# Binder changes against a Streptomyces DSBA-like protein

The target is a DSBA-like thioredoxin domain-containing protein from Streptomyces.

Target sequence: MDDAASRPVLDYWCELQCPDCHKAQHDLDVLRERYGERLEIRLRHFPLEKHKHAYAAAQAAEEAYEQGKGDEFAAAVLERHSELASRGEALLLDVARELGLDAEEFETALIDGRHLLMVDADQAEGKAIGVTGTPTYVIAGRRLDGGKSQEGLREQIEEIADGLLEGGRN

Starting minibinder sequence: QFSEIEERLFELLKYDERFRRFFRYLLKVYIKNGGEDNEDFKKYVRAFRKRSKRYLDEDIEDIDFEKLFKKFIKEYEKQ

Computed backbone of the complex, before any changes:
């Protein structure tokens, strides 16, 4: 529960078939290591219509979150994003099994629609705030577009996060 | 008055940020389409029920969404 700048949130609109989201993973890992629980990093779904397995991958990630390994699942799928493009659901199930998820429940969740609302909700919010591509970051109301170039973006995120955590010191 | 299931849903909304986003969007669909008879709202209610089943151990068939939404607005629409 956040009520002050002392608990900043980084939302990132991401799509698991996207090569640029794959490129972004290193910077996200650095941010996680630097800030730990002091910076909440939230994956927000933004499946791109041009990537035919993106929507299914978003639903799969939601099931992985329900089973407690959502960040690990998303990272593993992004590491293999080219394979997702060619294998689709087969890759998603392989990753779920490799992570030790309940594969039967996972497979059911991919087809019964339970995660449609979350995926659509994230996409609709992204569109409403001007997200047009992935990855797109939002922190403290600042939108930072990473789909074109990610040079310097992590440093901008760090500068904003440090300012929020310092509570306006100096 | 809220049923036992409705009260448990409010506990989820209180402590689960993803569930709050989920429910907030359901509210937006409800408002946009003028009530419970809309096909998009019905589709999302089915998704909501299936996802909530893991937390509630039962189907949530008798939910008064209008009543829930009024309470949600009071709790989460304040500035």
């Amino acid at each position: 529960m956040d009520d002050a700048a002392s608990r900043p949130v980084l939302d990132y609109w991401c799509e698991l078939q996207c090569p640029d989201c794959h490129k972004a993973q290193h910077d996200l890992d650095v941010l996680r290591e630097r800030y730990g629980e002091r910076l909440e990093i939230r994956l927000r779904h933004f499946p791109l219509e041009k990537h035919k397995h993106a929507y299914a991958a978003a639903q799969a990630a939601e099931e992985a979150y329900e089973q407690g390994k959502g960040d690990e699942f998303a990272a593993a799928v992004l590491e293999r994003h080219s394979e997702l493009a060619s294998r689709g659901e087969a890759l998603l199930l392989d990753v779920a099994r490799e992570l030790g998820l309940d594969a039967e429940e996972f497979e059911t969740a991919l087809i019964d629609g339970r995660h449609l609302l979350m995926v659509d909700a994230d996409q609709a919010e992204g569109k409403a705030i001007g997200v047009t591509g992935t990855p797109t970051y939002v922190i403290a109301g600042r939108r930072l577009d990473g789909g074109k170039s990610q040079e310097g973006l992590r440093e901008q995120i760090e500068e904003i996060a440090d300012g929020l955590l310092e509570g306006g010191r100096n | 008055q809220f049923s036992e299931i409705e009260e448990r849903l409010f506990e989820l909304l209180k402590y689960d940020e993803r569930f709050r986003r989920f429910f907030r969007y359901l509210l937006k669909v409800y408002i946009k389409n003028g009530g419970e008879d809309n096909e998009d709202f019905k589709k999302y209610v089915r998704a909501f029920r299936k996802r909530s089943k893991r937390y509630l151990d039962e189907d949530i068939e008798d939910i008064d969404f209008e009543k829930l939404f009024k309470k949600f607005i009071k709790e989460y629409e304040k500035q």

All structures and binding outcomes here are computed by a model; none is measured.

## Round 1: R54N

With R54N, in the binder's third helix, predicted binding is weaker. Arg54 forms salt bridges with the target's Glu63, Glu66 and Glu105, despite lying near target Arg114. Asn54 makes no lasting contact, probably because a short, neutral amide can neither reach nor complement this acidic cluster. The starting design is retained.

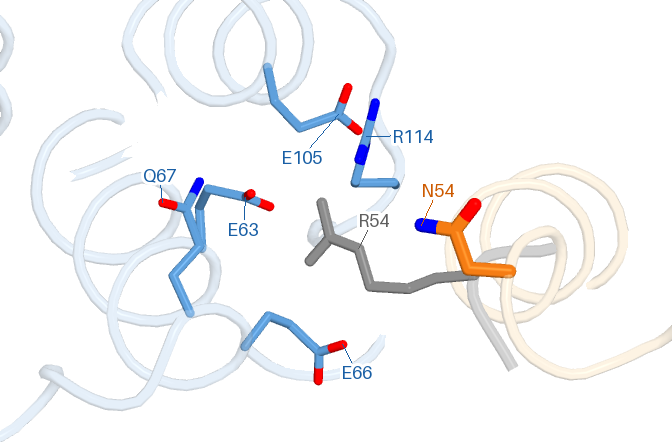
R54N, with the old side chain in gray, the new in orange, and target Glu63, Glu66, Gln67, Glu105 and Arg114 in blue. Each close-up shows one of several predicted models, with close polar atoms joined by dashes; a bond that most other predictions lack is treated as absent in the text.

## Round 2: K50H

K50H, one turn earlier, brings a predicted loss and is dropped. Histidine rests against target Asp112 and Arg114 as lysine does, but lacks its hydrogen bond to the Asp112 backbone. Binder Arg51 also loses its hydrogen bond to target His115. These missing polar links may explain the loss.

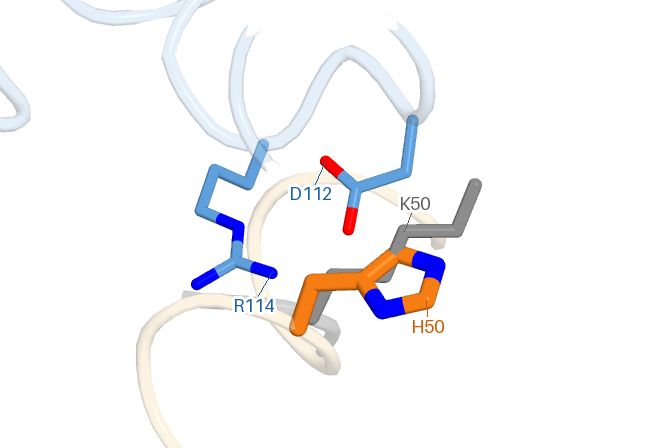
K50H beside target Asp112 and Arg114.

## Round 3: R18K and A47S

Together, R18K in the second helix and A47S in the third make predicted binding stronger. Lys18 keeps the salt bridge to target Glu62 and trades contact with Tyr65 for Met118. Where Ala47 simply touches target Arg114, Ser47 hydrogen-bonds to the backbone of Gly113, Arg114 and Leu117. Binder Lys43 and Phe48 now meet target Leu116 and Leu117, respectively, while binder Leu26 leaves Leu117.

A small hydroxyl plausibly suits this spot, where a target loop enters a helix, though neither change is tested alone. Both are carried forward.

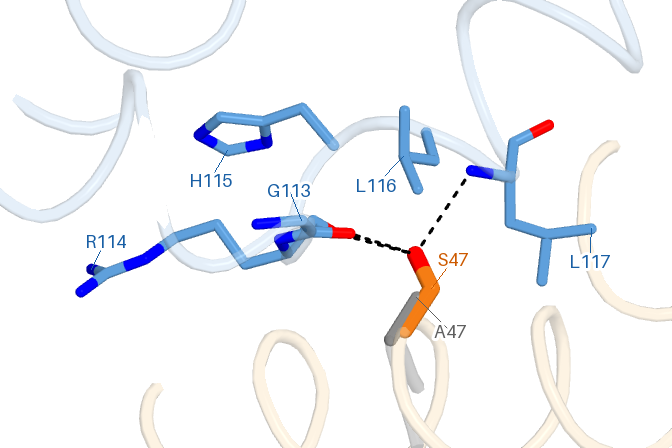
A47S with the target stretch from Gly113 to Leu117.

## Round 4: K50Y and R54K

A design with K50Y and R54K is less likely to bind, by the model, than the best design so far. Tyr50 hydrogen-bonds to target Arg114 but gives up Asp112. Lys54 only grazes target Glu66, and binder Tyr55 loses its hydrogen bond to that residue. The vanished salt bridges suggest that charge alone cannot replace arginine's reach. Neither change stays.

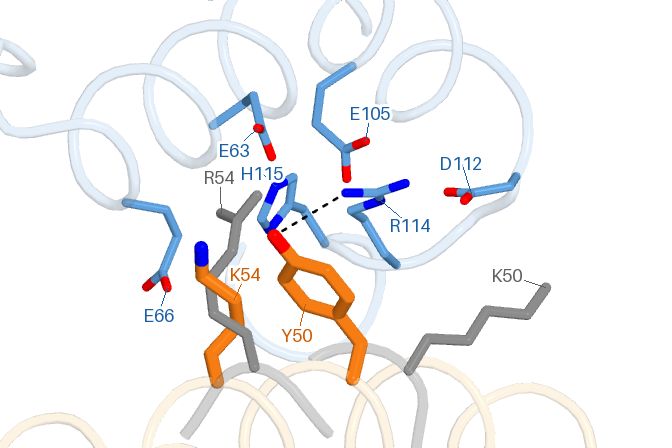
K50Y and R54K among target Glu63, Glu66, Glu105, Asp112, Arg114 and His115.

## Round 5: R21L and R54K

Pairing R21L, in the second helix, with R54K gives a large predicted loss. Binder Arg21 ordinarily lies against target Arg44 and forms a salt bridge with Asp122, which leucine cannot do. The model cannot place the variant reliably, so its contacts and each change's share of the loss are unknown. The pair is discarded.

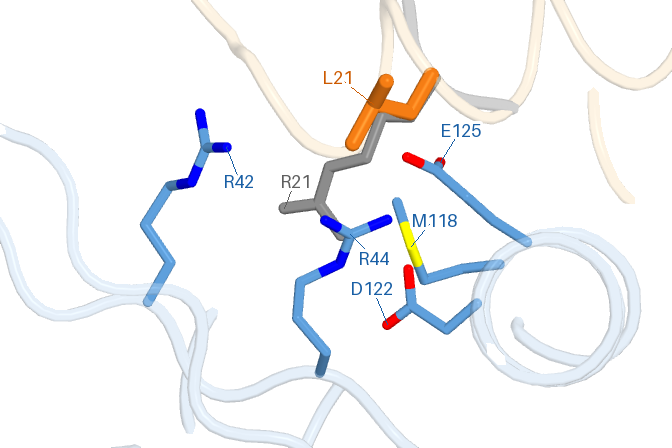
R21L, overlaid on the earlier design's pose, near target Arg42, Arg44 and Asp122.

## Round 6: R54M

Predicted binding is far weaker with R54M, and Arg54 stays. No dependable arrangement of the complex emerges. Methionine is long but uncharged, so the likely cost is the loss of the salt bridges to target Glu63, Glu66 and Glu105.

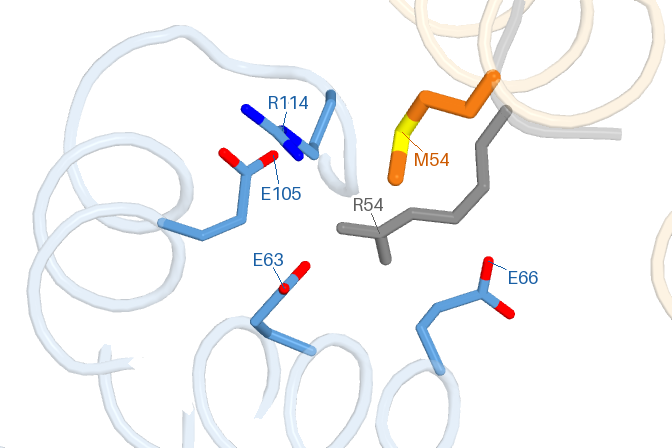
R54M, overlaid on the earlier design's pose, near target Glu63, Glu66, Glu105 and Arg114.

## Round 7: Y25F

Y25F, in the second helix, leaves predicted binding about the same. Either ring lies across target Leu117, Asp120, Ala121 and Ala124, suggesting that the tyrosine hydroxyl adds little on this largely nonpolar surface. The best design so far keeps Tyr25.

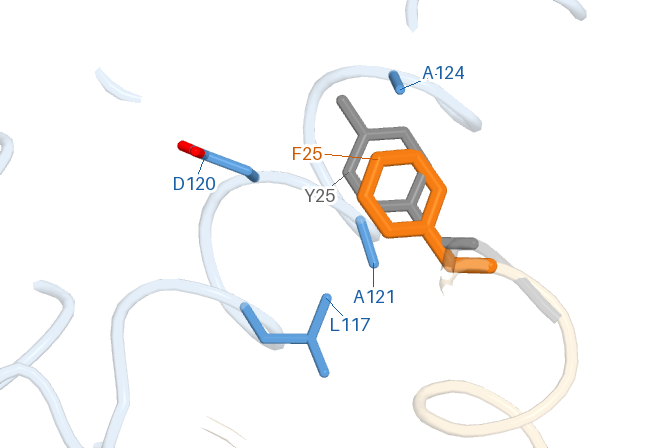
Y25F against target Leu117, Asp120, Ala121 and Ala124.

## Round 8: F48W and K50Y

F48W and K50Y, both in the third helix, make the design much less likely to bind, by the model. Trp48 still touches target Leu117, and Tyr50 touches target Asp112 and Arg114 without lysine's backbone hydrogen bond. The added bulk may fit poorly, but the contacts alone do not explain so large a drop. Both changes are set aside.

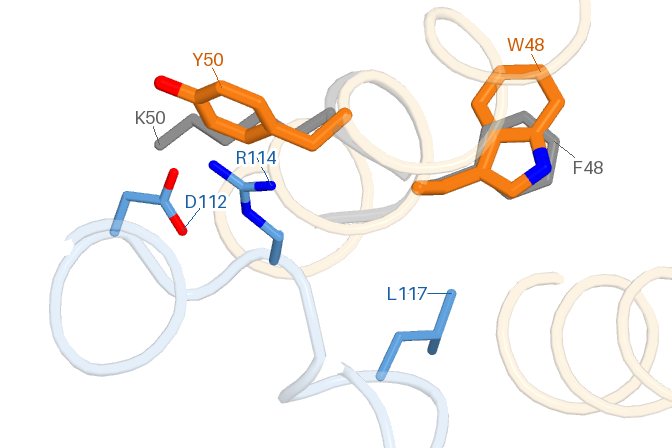
F48W and K50Y with target Asp112, Arg114 and Leu117.

## Round 9: R21M and K50Y

R21M with K50Y produces a large predicted loss and is not kept. Met21 stays against target Arg44 but has no salt bridge to Asp122. Tyr50 contacts only target Arg114, and binder Tyr55 no longer hydrogen-bonds to target Glu66. Shedding polar links on both helices may be the cause.

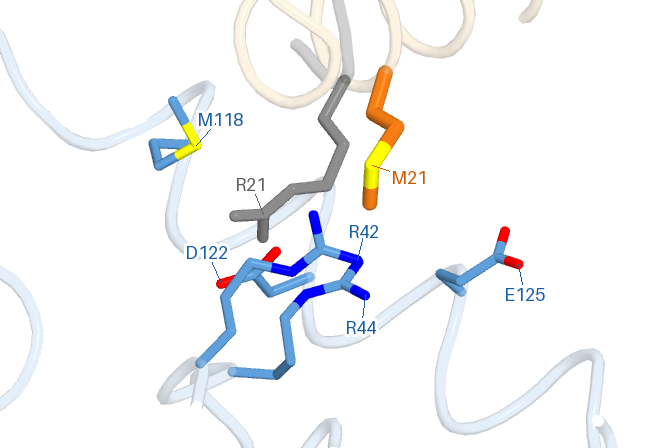
R21M near target Arg42, Arg44, Met118, Asp122 and Glu125.

## Round 10: R21K and R54K

With R21K and R54K, predicted binding is far weaker, so both arginines remain. The charges are preserved, yet the model finds no convincing placement for the binder. Arginine's longer reach and broad hydrogen-bonding tip may matter at one or both positions.

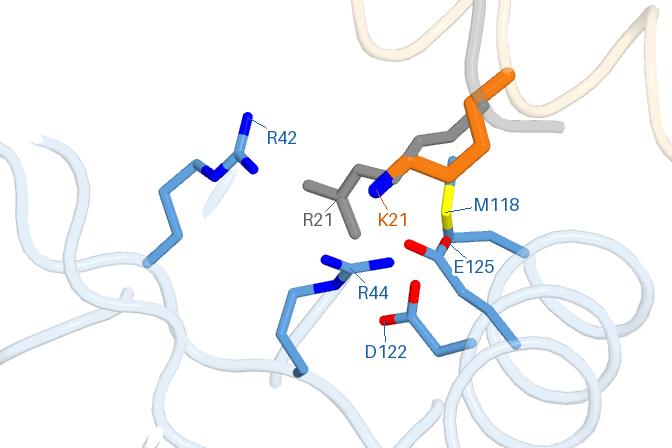
R21K near target Arg42, Arg44, Met118, Asp122 and Glu125.

## Round 11: E17D

E17D, in the second helix, yields a predicted gain and joins the best design so far. The shorter acid keeps the salt bridge with target Arg42 without pressing against it, and binder Arg51 gains contact with target Met118. The binder may settle more comfortably as a result, though the contacts offer only a thin explanation.

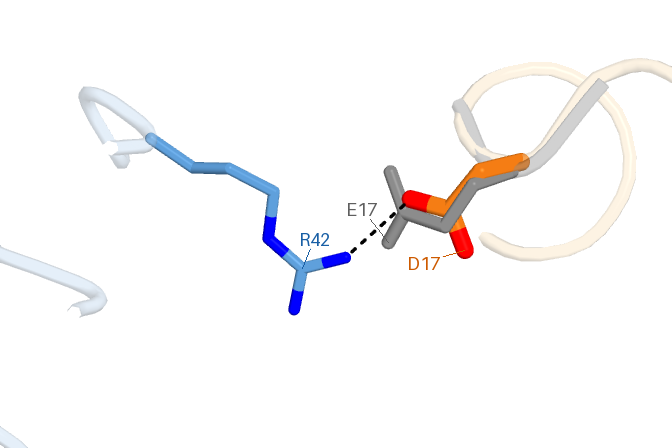
E17D beside target Arg42.

## Round 12: R51L

R51L, in the third helix, weakens predicted binding. Arg51 forms salt bridges with target Glu62 and Glu66, hydrogen-bonds to His115 and touches Met118, whereas Leu51 meets only target Arg114. Binder Arg21, Ser47 and Lys50 lose polar links too. Leucine seems a poor match for this partly acidic site, and Arg51 is retained.

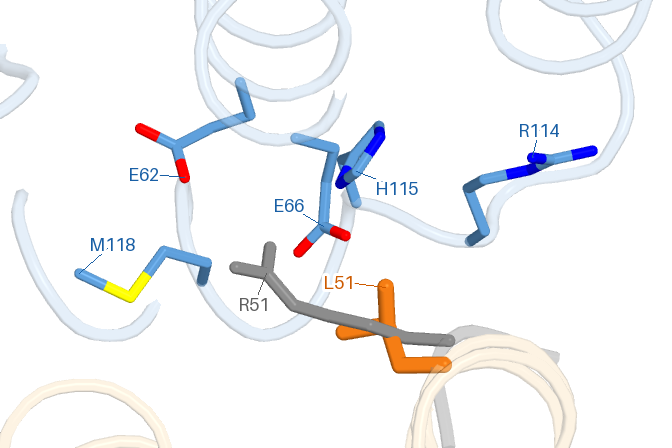
R51L among target Glu62, Glu66, Arg114, His115 and Met118.

## Round 13: Y25I and K50H

Combining Y25I and K50H makes the design more likely to bind, by the model, and both are adopted. Ile25 covers target Leu117, Asp120 and Ala121 but no longer Ala124. His50 stays against target Arg114 and hydrogen-bonds to Glu66 in place of the Asp112 backbone.

Other partners change as well. Binder Lys18 moves its salt bridge from target Glu62 to Asp122, binder Arg21 reaches target Ala121, and binder Asp17 parts from target Arg42. Since K50H alone is a predicted loss in round 2, the smaller residue at 25 may permit a shift that suits histidine, although other intervening changes could contribute.

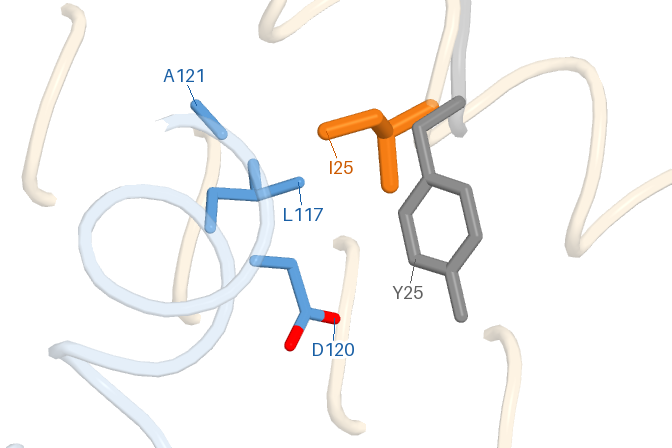
Y25I, with the old binder overlaid on the new pose, beside target Leu117, Asp120 and Ala121.

## Round 14: Q1S

Q1S, at the binder's amino terminus, registers as a predicted loss. Neither residue has a persistent contact with the target, so the interface does not explain the result. Gln1 stays.

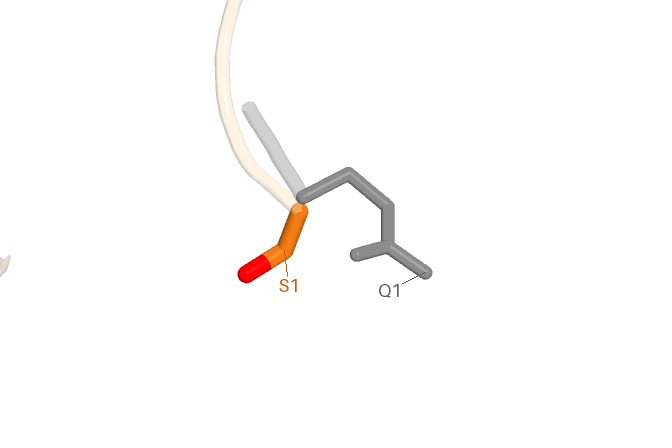
Q1S, with no target residue near enough to show.

## Round 15: R21L

Predicted binding is stronger with R21L alone, and the change is kept. By now Arg21 lies against target Ala121 and Glu125 with no salt bridge to Asp122. Leucine preserves that packing, while binder Lys18 adds a salt bridge to target Glu125.

The earlier replacements at 21 each come with a second change, and in a design where arginine still pairs with Asp122. Once Lys18 takes over that pairing, a nonpolar side chain appears to suit the position.

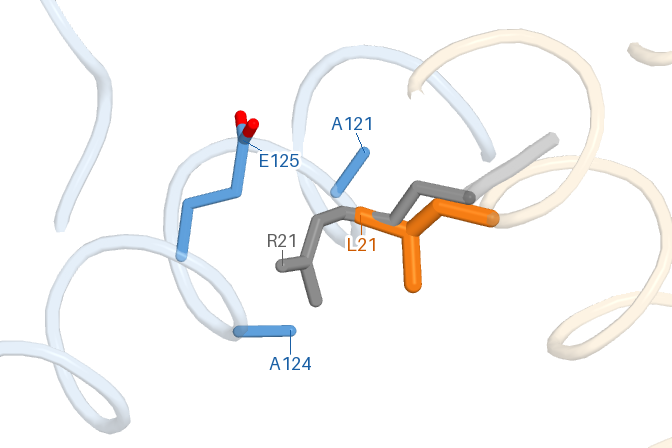
R21L against target Ala121, Ala124 and Glu125.

## Round 16: D17P and D57G

D17P and D57G leave predicted binding essentially unchanged. Position 17 lies early in the second helix and position 57 in a loop, and neither holds on to the target before or after, which may explain the tolerance. The best design so far keeps both aspartates.

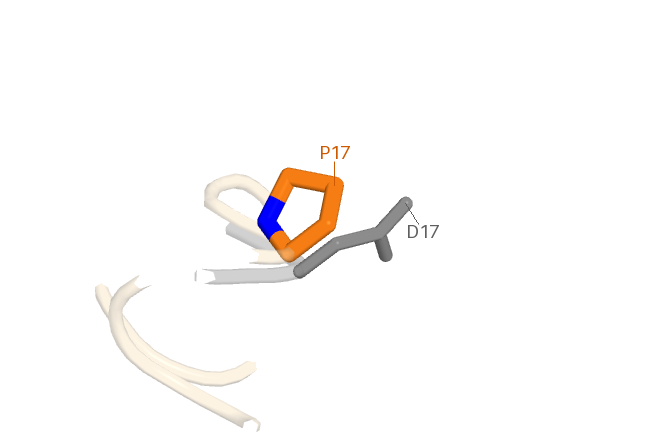
D17P, with no target residue within drawing range.

## Round 17: D17P and F23Y

A large predicted loss follows when D17P is paired with F23Y, also in the second helix. Neither position steadily touches the target, yet binder Ser47 loses its hydrogen bond to the target's Gly113 backbone and binder His50 its packing against target Glu66. The new hydroxyl may disturb the binder's own fold, but F23Y is not tested alone. Neither change is adopted.

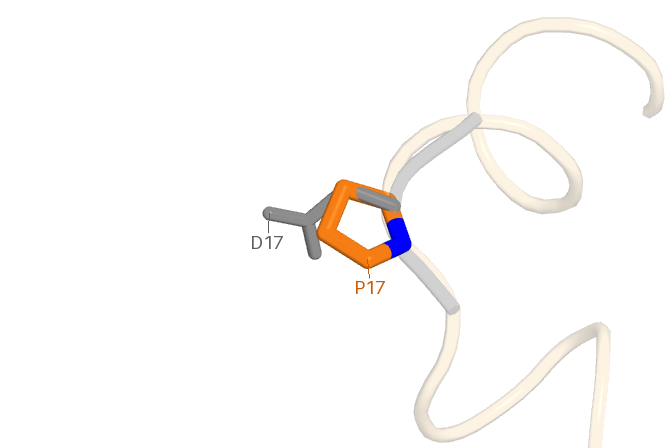
D17P, with no target residue close enough to appear.

## Round 18: L9A

L9A, in the first helix, makes the design far less likely to bind, by the model. Neither side chain engages the target, but binder Arg54 loses its salt bridge with target Glu66 and binder Lys18 its packing against target Glu125. Leucine may support the helices that do make contact, and it is retained.

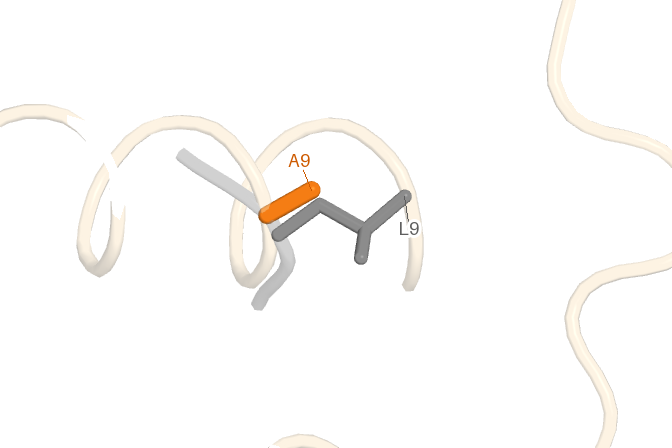
L9A, with no target residue nearby to draw.

## The final design

The best design overall comes from round 15 and carries E17D, R18K, R21L, Y25I, A47S and K50H. Its predicted binding is far stronger than the starting design's, and the model is confident of its interface.

Final sequence: QFSEIEERLFELLKYDDKFRLFFRILLKVYIKNGGEDNEDFKKYVRSFRHRSKRYLDEDIEDIDFEKLFKKFIKEYEKQ

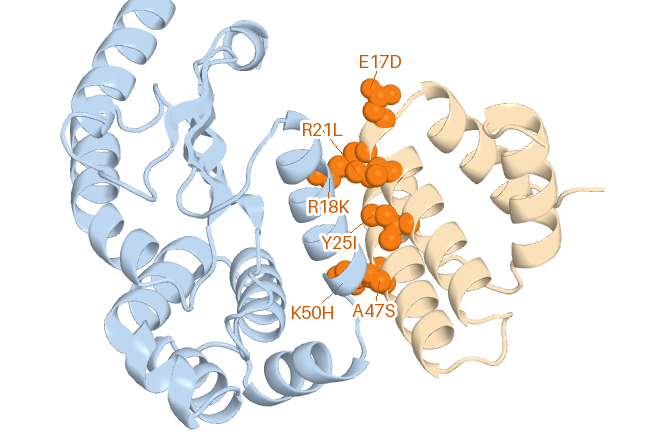
The final complex, with the target in pale blue, the binder in pale orange and the side chains that differ from the start as orange spheres.

## What this target wants from a binder

The predictions favor nonpolar cover for the target helix bearing Leu117, Met118 and Ala121, supplied by binder Leu21, Phe22, Ile25 and Phe48. Binder Tyr44 adds packing and hydrogen bonds to target Tyr55 and Asp120. At binder position 47, a small hydroxyl appears well suited to the target backbone between Gly113 and Leu117.

On either side, the predictions favor basic or hydrogen-bonding partners for the target's acids: binder Lys18 for Asp122 and Glu125, and binder His50 and Arg54 for Glu66. Arginine is also preferred over leucine at binder position 51, which ends up against target Met118.

They weigh against replacing binder Arg54, against every tested combination containing Tyr50, and against trimming Leu9, even though it lies outside the interface. Binder Leu21 and His50 are favored only in the later arrangement, so a salt bridge or hydrogen bond seems safest to give up when another takes its place.